Researcher: The target is a DUF2958 domain-containing protein from Frankiaceae.

Target sequence: MAKIPDAARVALEHRLHTRHTARWPGLRTLTVRYRGDFAYLDATFTDEDDDAEPYPLCRLRYTGRSDLWGFAIYLDSNATYEDSFLPTGQPAGTPEQALDCACGLYLADPTAWIQ

Starting nanobody, numbered sequentially: QVQLVESGGGLVQAGGSLRLSCAASGNISEYYLVGWYRQTPGSQRELVATIFLNKGSDAGNTNYVDSVKGRFTISGDNAKNTVYLQMSSLKPEDTAVYYCNLFNIVVREGKIDRYWGQGTQVTVSS

Nothing here is measured: the structures and all changes in binding are computed predictions.

Round one combines the binder mutations L33M and I105S. L33, in CDR1, rests on target L105 and W113, and I105, in CDR3, on target L105 and A108. What happens?

Modeller: The predicted effect is strongly negative, and no reliable pose emerges. Both original residues cover one hydrophobic patch, which a flexible methionine and a small polar serine probably cover less well.

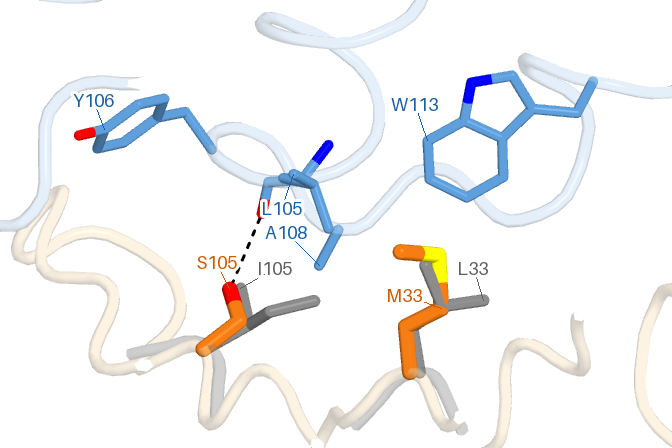
L33M and I105S near target L105, A108 and W113, with old side chains gray, new ones orange and target residues blue. Here and below, any dashes link polar atoms that lie close in one sampled model; the text goes by what most predictions agree on, which may be fewer bonds.

Researcher: Round two tries L33I and F52A on the starting design. F52, in CDR2, lies against target A108, D109, P110 and W113.

Modeller: It scores far below the start, again without a dependable pose. Losing the broad phenylalanine ring is a plausible cause, though isoleucine's branching at 33 may also matter.

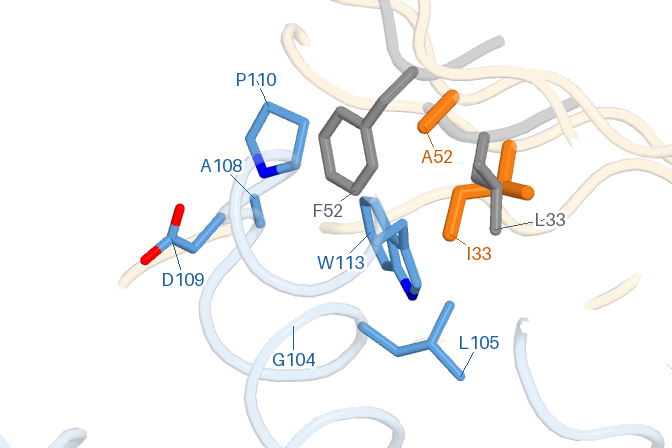
F52A and L33I beside target L105, A108, P110 and W113.

Researcher: Round three makes F103L and G110M in CDR3. F103 contacts target L105, while G110 only grazes target Y106.

Modeller: The calculation rates it about level, so the start remains the running best. Leucine keeps the contact with target L105, and methionine reaches target F45 and Y55, but binder I112 loses target I73 and L75. Gains and losses may cancel.

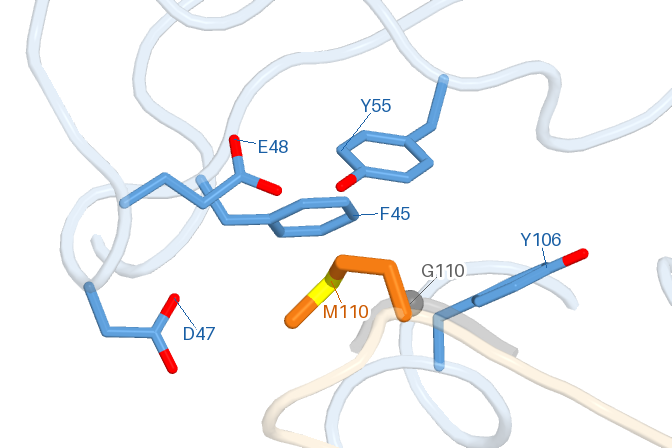
G110M with target F45, Y55 and Y106.

Researcher: Round four pairs F52M with G110Y, replacing the ring over target A108 to W113 and that same glycine.

Modeller: This outperforms the start in silico and becomes the running best. Binder Y110 meets target F45, E48, Y55 and L107 and hydrogen-bonds to D47, while M52 retains only target A108 and P110. The newly covered surface at 110 is the likelier source of the gain, although neither mutation appears alone.

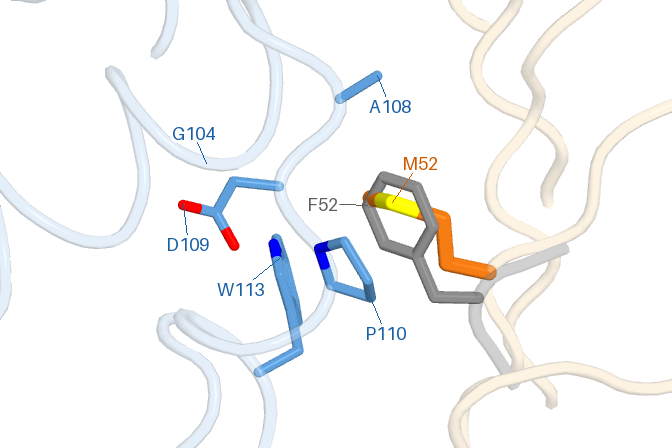
F52M against target A108, D109, P110 and W113.

Researcher: Round five applies F103L and Y110E to that design. F103 now touches target I73 as well as L105, and Y110 has the contacts you just described.

Modeller: It is far inferior by the score. Leucine loses target I73. Glutamate keeps target F45 and gains a backbone hydrogen bond with Y55, but brings negative charge close to D47 and E48. Repulsion from that acidic pair probably contributes.

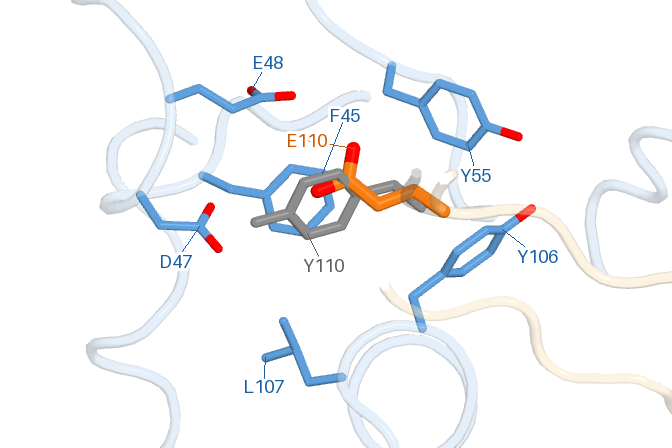
Y110E near target F45, D47, E48 and Y55.

Researcher: Round six brings I105F and R114S. Binder I105 sits on target L105 and A108, and R114 leans on target L75 and hydrogen-bonds to S84.

Modeller: The calculation heavily disfavors it. Phenylalanine loses target A108, serine loses the bond to target S84, and binder L33 comes off target L105. The ring may crowd the hydrophobic patch, and serine is likely too short to replace arginine.

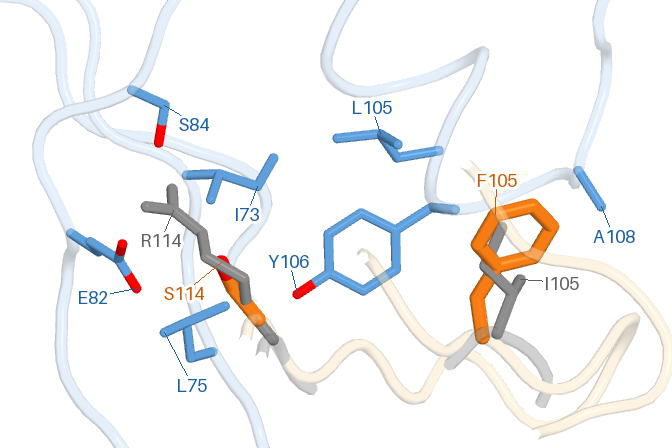
R114S and I105F among target L75, S84, L105 and A108.

Researcher: Round seven makes Y31D, L33F, Y110H and I112D. Y31 touches target A108, L33 the hydrophobic patch, and Y110 the area around target F45. I112 nestles among target I73, L75, L105 and Y106, with a backbone-to-backbone hydrogen bond to D76.

Modeller: The variant underperforms badly in silico, with no trustworthy pose. Burying aspartate among the nonpolar neighbours of position 112 should be costly, but any of the four mutations could contribute.

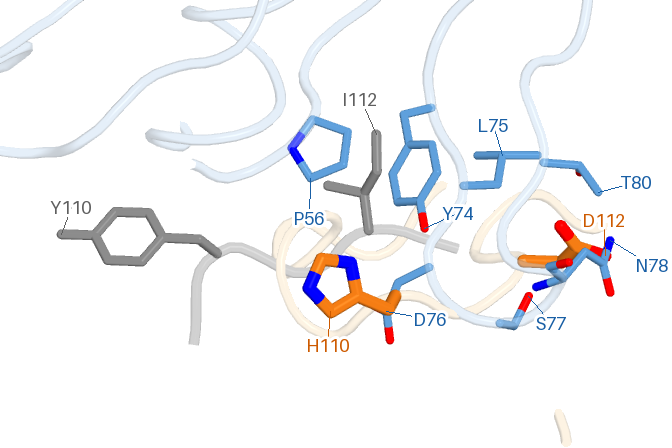
I112D and Y110H, laid onto the earlier design's pose, with target Y74, L75, D76 and S77.

Researcher: What about L33Y with Y110M in round eight? The leucine contacts target L105 and W113, and the tyrosine bonds to target D47.

Modeller: That lands far below the running best by the score. Y33 keeps both partners, yet binder T50 loses its contact with target W113, and binder N63 its bond to that residue's backbone. M110 touches target F45, Y55 and Y106 but makes no bond to D47. Crowding at 33 and the missing polar contact could both count.

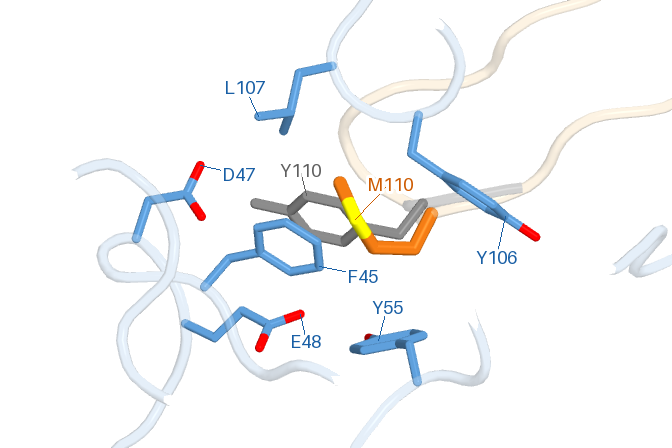
Y110M beside target F45, D47, Y55 and Y106.

Researcher: Round nine has Y31I and F103V. The old residues touch target A108 and target I73 and L105, respectively.

Modeller: The predicted effect is negative. I31 still meets target A108, but V103 makes no lasting contact, which suggests valine is too short. Binder D113 also comes close to the like-charged target D76.

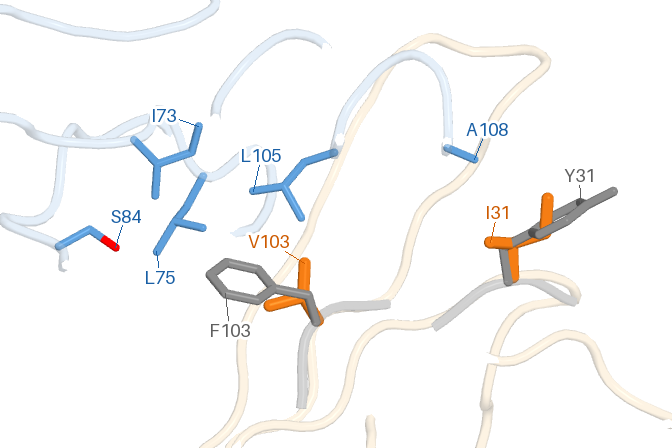
F103V and Y31I with target I73, L105 and A108.

Researcher: Round ten combines Y31I, L33I, I105L and D113S. The first three old residues cover target L105, A108 and W113 between them, and D113 hydrogen-bonds to the side chain and backbone of target S77.

Modeller: It is inferior to the running best by the score. Positions 31 and 105 keep their partners, but I33 loses target L105, and S113 touches target S77 without either hydrogen bond. Those losses could explain the drop.

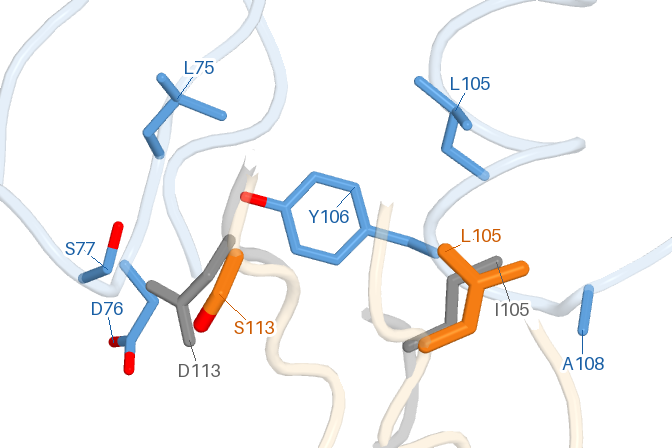
I105L and D113S near target S77, L105 and A108.

Researcher: Round eleven stays within CDR3, with F103L, E109D, Y110T and R114I. E109 only brushes target Y55, while F103 meets target I73 and L105, Y110 bonds to target D47, and R114 to target S84.

Modeller: It is strongly disfavored by the calculation, and the pose is uncertain. Every replacement is smaller, so the loop may lose its reach at several points together.

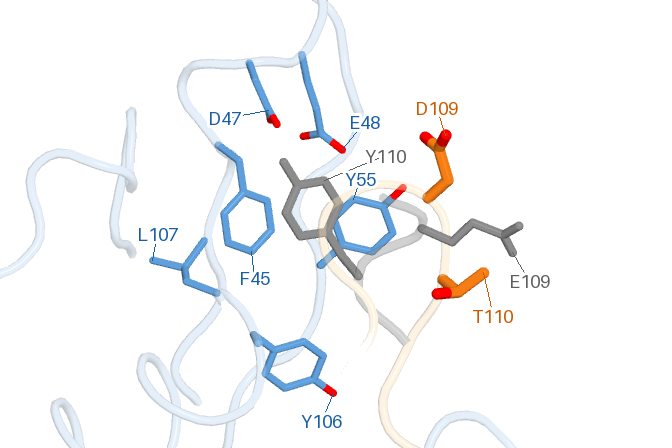
Y110T and E109D by target F45, D47, E48 and Y55.

Researcher: Round twelve tests T50S and F103I. T50, in CDR2, rests against target W113, and F103 spans target I73 and L105.

Modeller: This scores well below the running best. Serine hardly reaches target W113, isoleucine keeps only target L105, and binder N63 loses its backbone bond with target W113. Thinner packing is a likely factor, though the contacts don't explain why this fares worse than the variant with valine at 103.

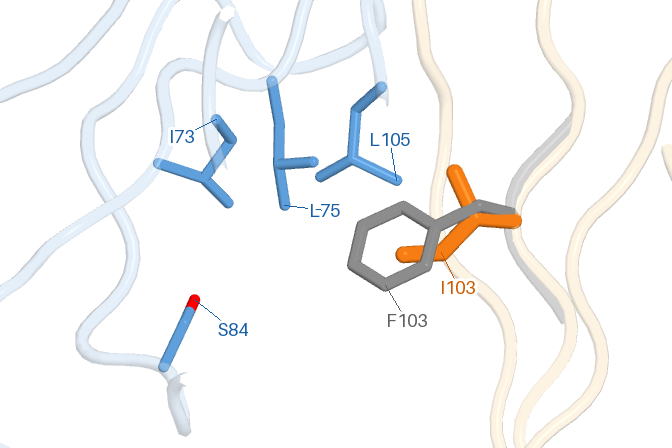
F103I with target I73, L75 and L105.

Researcher: Round thirteen makes M52F and I112V. M52 touches target A108 and P110, and I112 contacts target I73, L75, L105 and Y106.

Modeller: The predicted effect is positive, making this the running best, with Y110 carried along. The restored F52 regains target D109 and W113. V112 gives up target I73 and L75 but keeps L105, Y106 and the backbone bond to D76. The ring's wider coverage may drive the gain, with valine simply tolerated, but the two aren't separated.

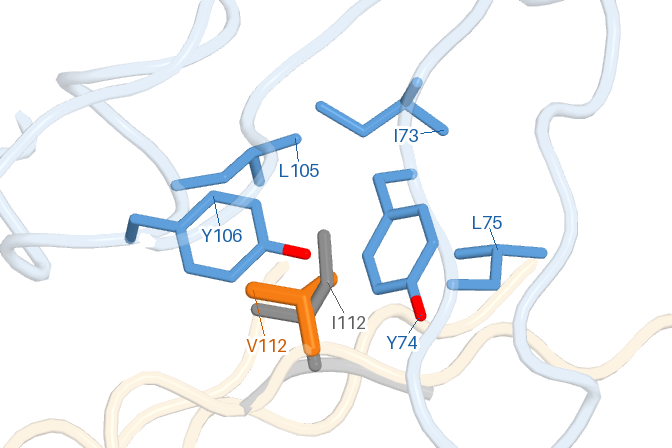
I112V among target I73, L75, L105 and Y106.

Researcher: Round fourteen introduces Y31D, F52T, V112L and D113K. Y31 and F52 both touch target A108, V112 bonds to the backbone of target D76, and D113 to target S77.

Modeller: The score places it far below the running best, and no convincing pose is found. Two aromatic rings go, and lysine cannot accept hydrogen bonds as aspartate does, so both contact regions probably suffer.

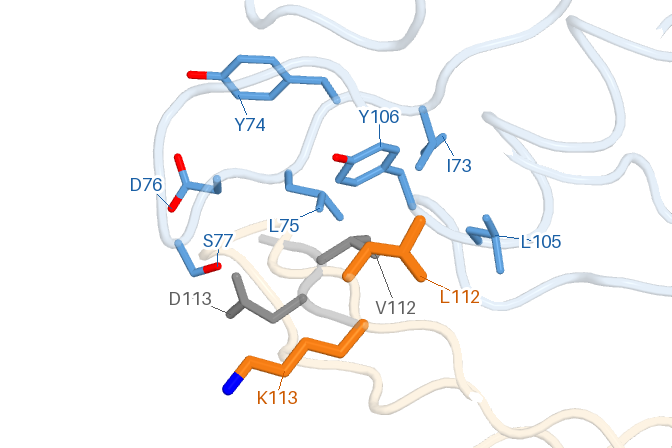
V112L and D113K near target L75, D76, S77 and Y106.

Researcher: Round fifteen is F52Y with I105K. F52 covers target A108, D109, P110 and W113, and binder I105 contacts target L105 and A108.

Modeller: It underperforms by a wide margin in silico. Tyrosine keeps most of the ring's contacts and adds a hydrogen bond to the backbone of target G104. Lysine touches target Y106 and A108 but leaves L105. A charge on this hydrophobic patch seems the likelier problem, although the added hydroxyl may carry its own cost.

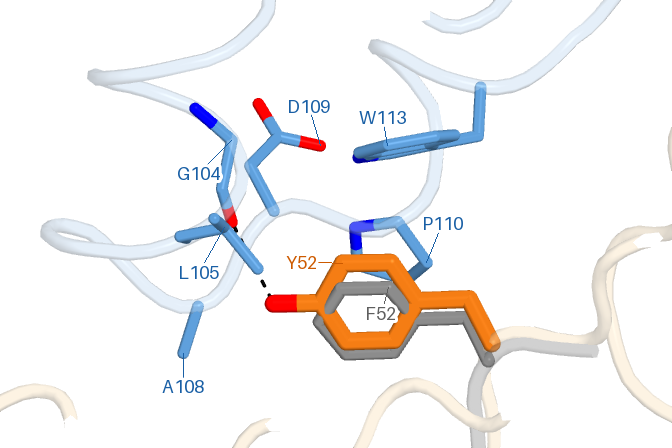
F52Y beside target G104, A108, P110 and W113.

Researcher: Round sixteen pairs T50S with I105A. The threonine has been lying against target W113, and the isoleucine against target L105 and A108.

Modeller: The calculation disfavors it. Serine only skims target W113, and alanine scarcely reaches target L105. Both mutations remove nonpolar bulk, probably leaving gaps.

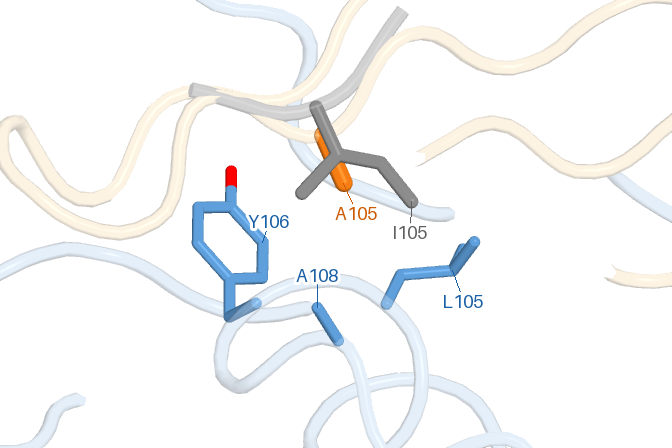
I105A with target L105, Y106 and A108.

Researcher: Round seventeen makes L53M, G56N, V107L and Y110R. L53 and G56 have no consistent target contact. V107 touches target A108, and Y110 meets target F45, E48 and Y55 and bonds to D47.

Modeller: This is superior by the score and becomes the running best. R110 lies against target F45 and Y55, makes a backbone hydrogen bond with Y55, and forms salt bridges with D47 and E48. Binder L107 now touches target L107, while M53 and N56 still make no regular contact. Matching the acidic pair with a positive charge is the likeliest explanation, and fits the glutamate result, but arginine's share isn't isolated.

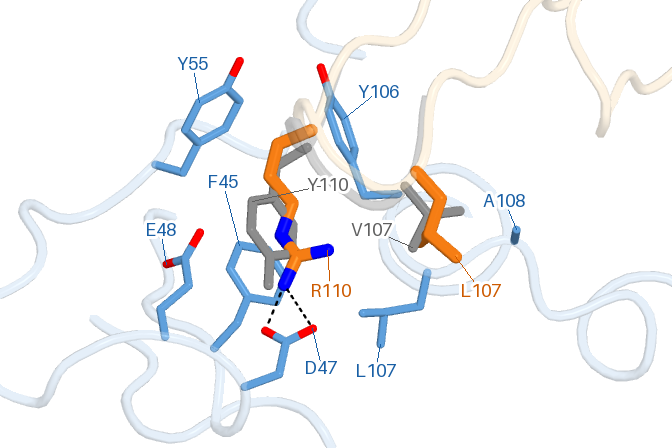
Y110R and V107L with target F45, D47, E48, Y55 and L107.

Researcher: Which design is best overall?

Modeller: That one, which carries L53M, G56N, V107L, G110R and I112V relative to the start. It scores far above the starting nanobody, and its interface is predicted with confidence.

Final sequence: QVQLVESGGGLVQAGGSLRLSCAASGNISEYYLVGWYRQTPGSQRELVATIFMNKNSDAGNTNYVDSVKGRFTISGDNAKNTVYLQMSSLKPEDTAVYYCNLFNIVLRERKVDRYWGQGTQVTVSS

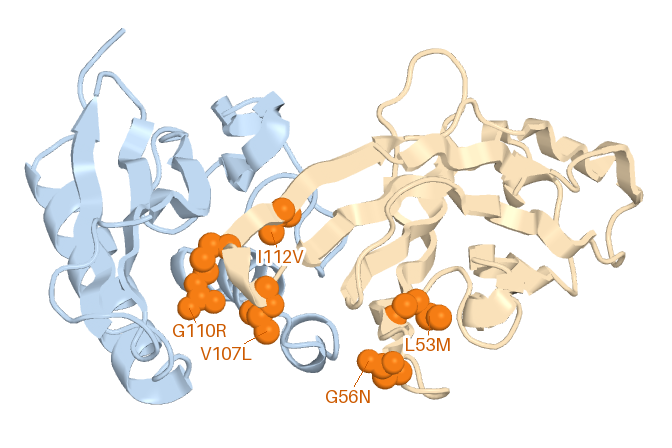
The whole final complex, with the target pale blue, the binder pale orange and side chains that differ from the start as orange spheres.

Researcher: What does this target want from a binder?

Modeller: The predictions favor close nonpolar cover over target L105, A108, P110 and W113, supplied by binder L33, F52, F103 and I105, with Y31 at the edge. Along CDR3 they favor a small branched hydrophobe at 112, its backbone paired with target D76, aspartate at 113 for target S77, and arginine at 114 for target E82, D83 and S84. At 110 they favor a long side chain that lies on target F45 and Y55 and offers a hydrogen bond or positive charge to the acidic D47 and E48.

They disfavor an acid at 110, charge at 105 or 112, rings at 33 or 105, and very small residues at 52, 103 or 105. Since every mutation came with others, these preferences are inferences from combinations.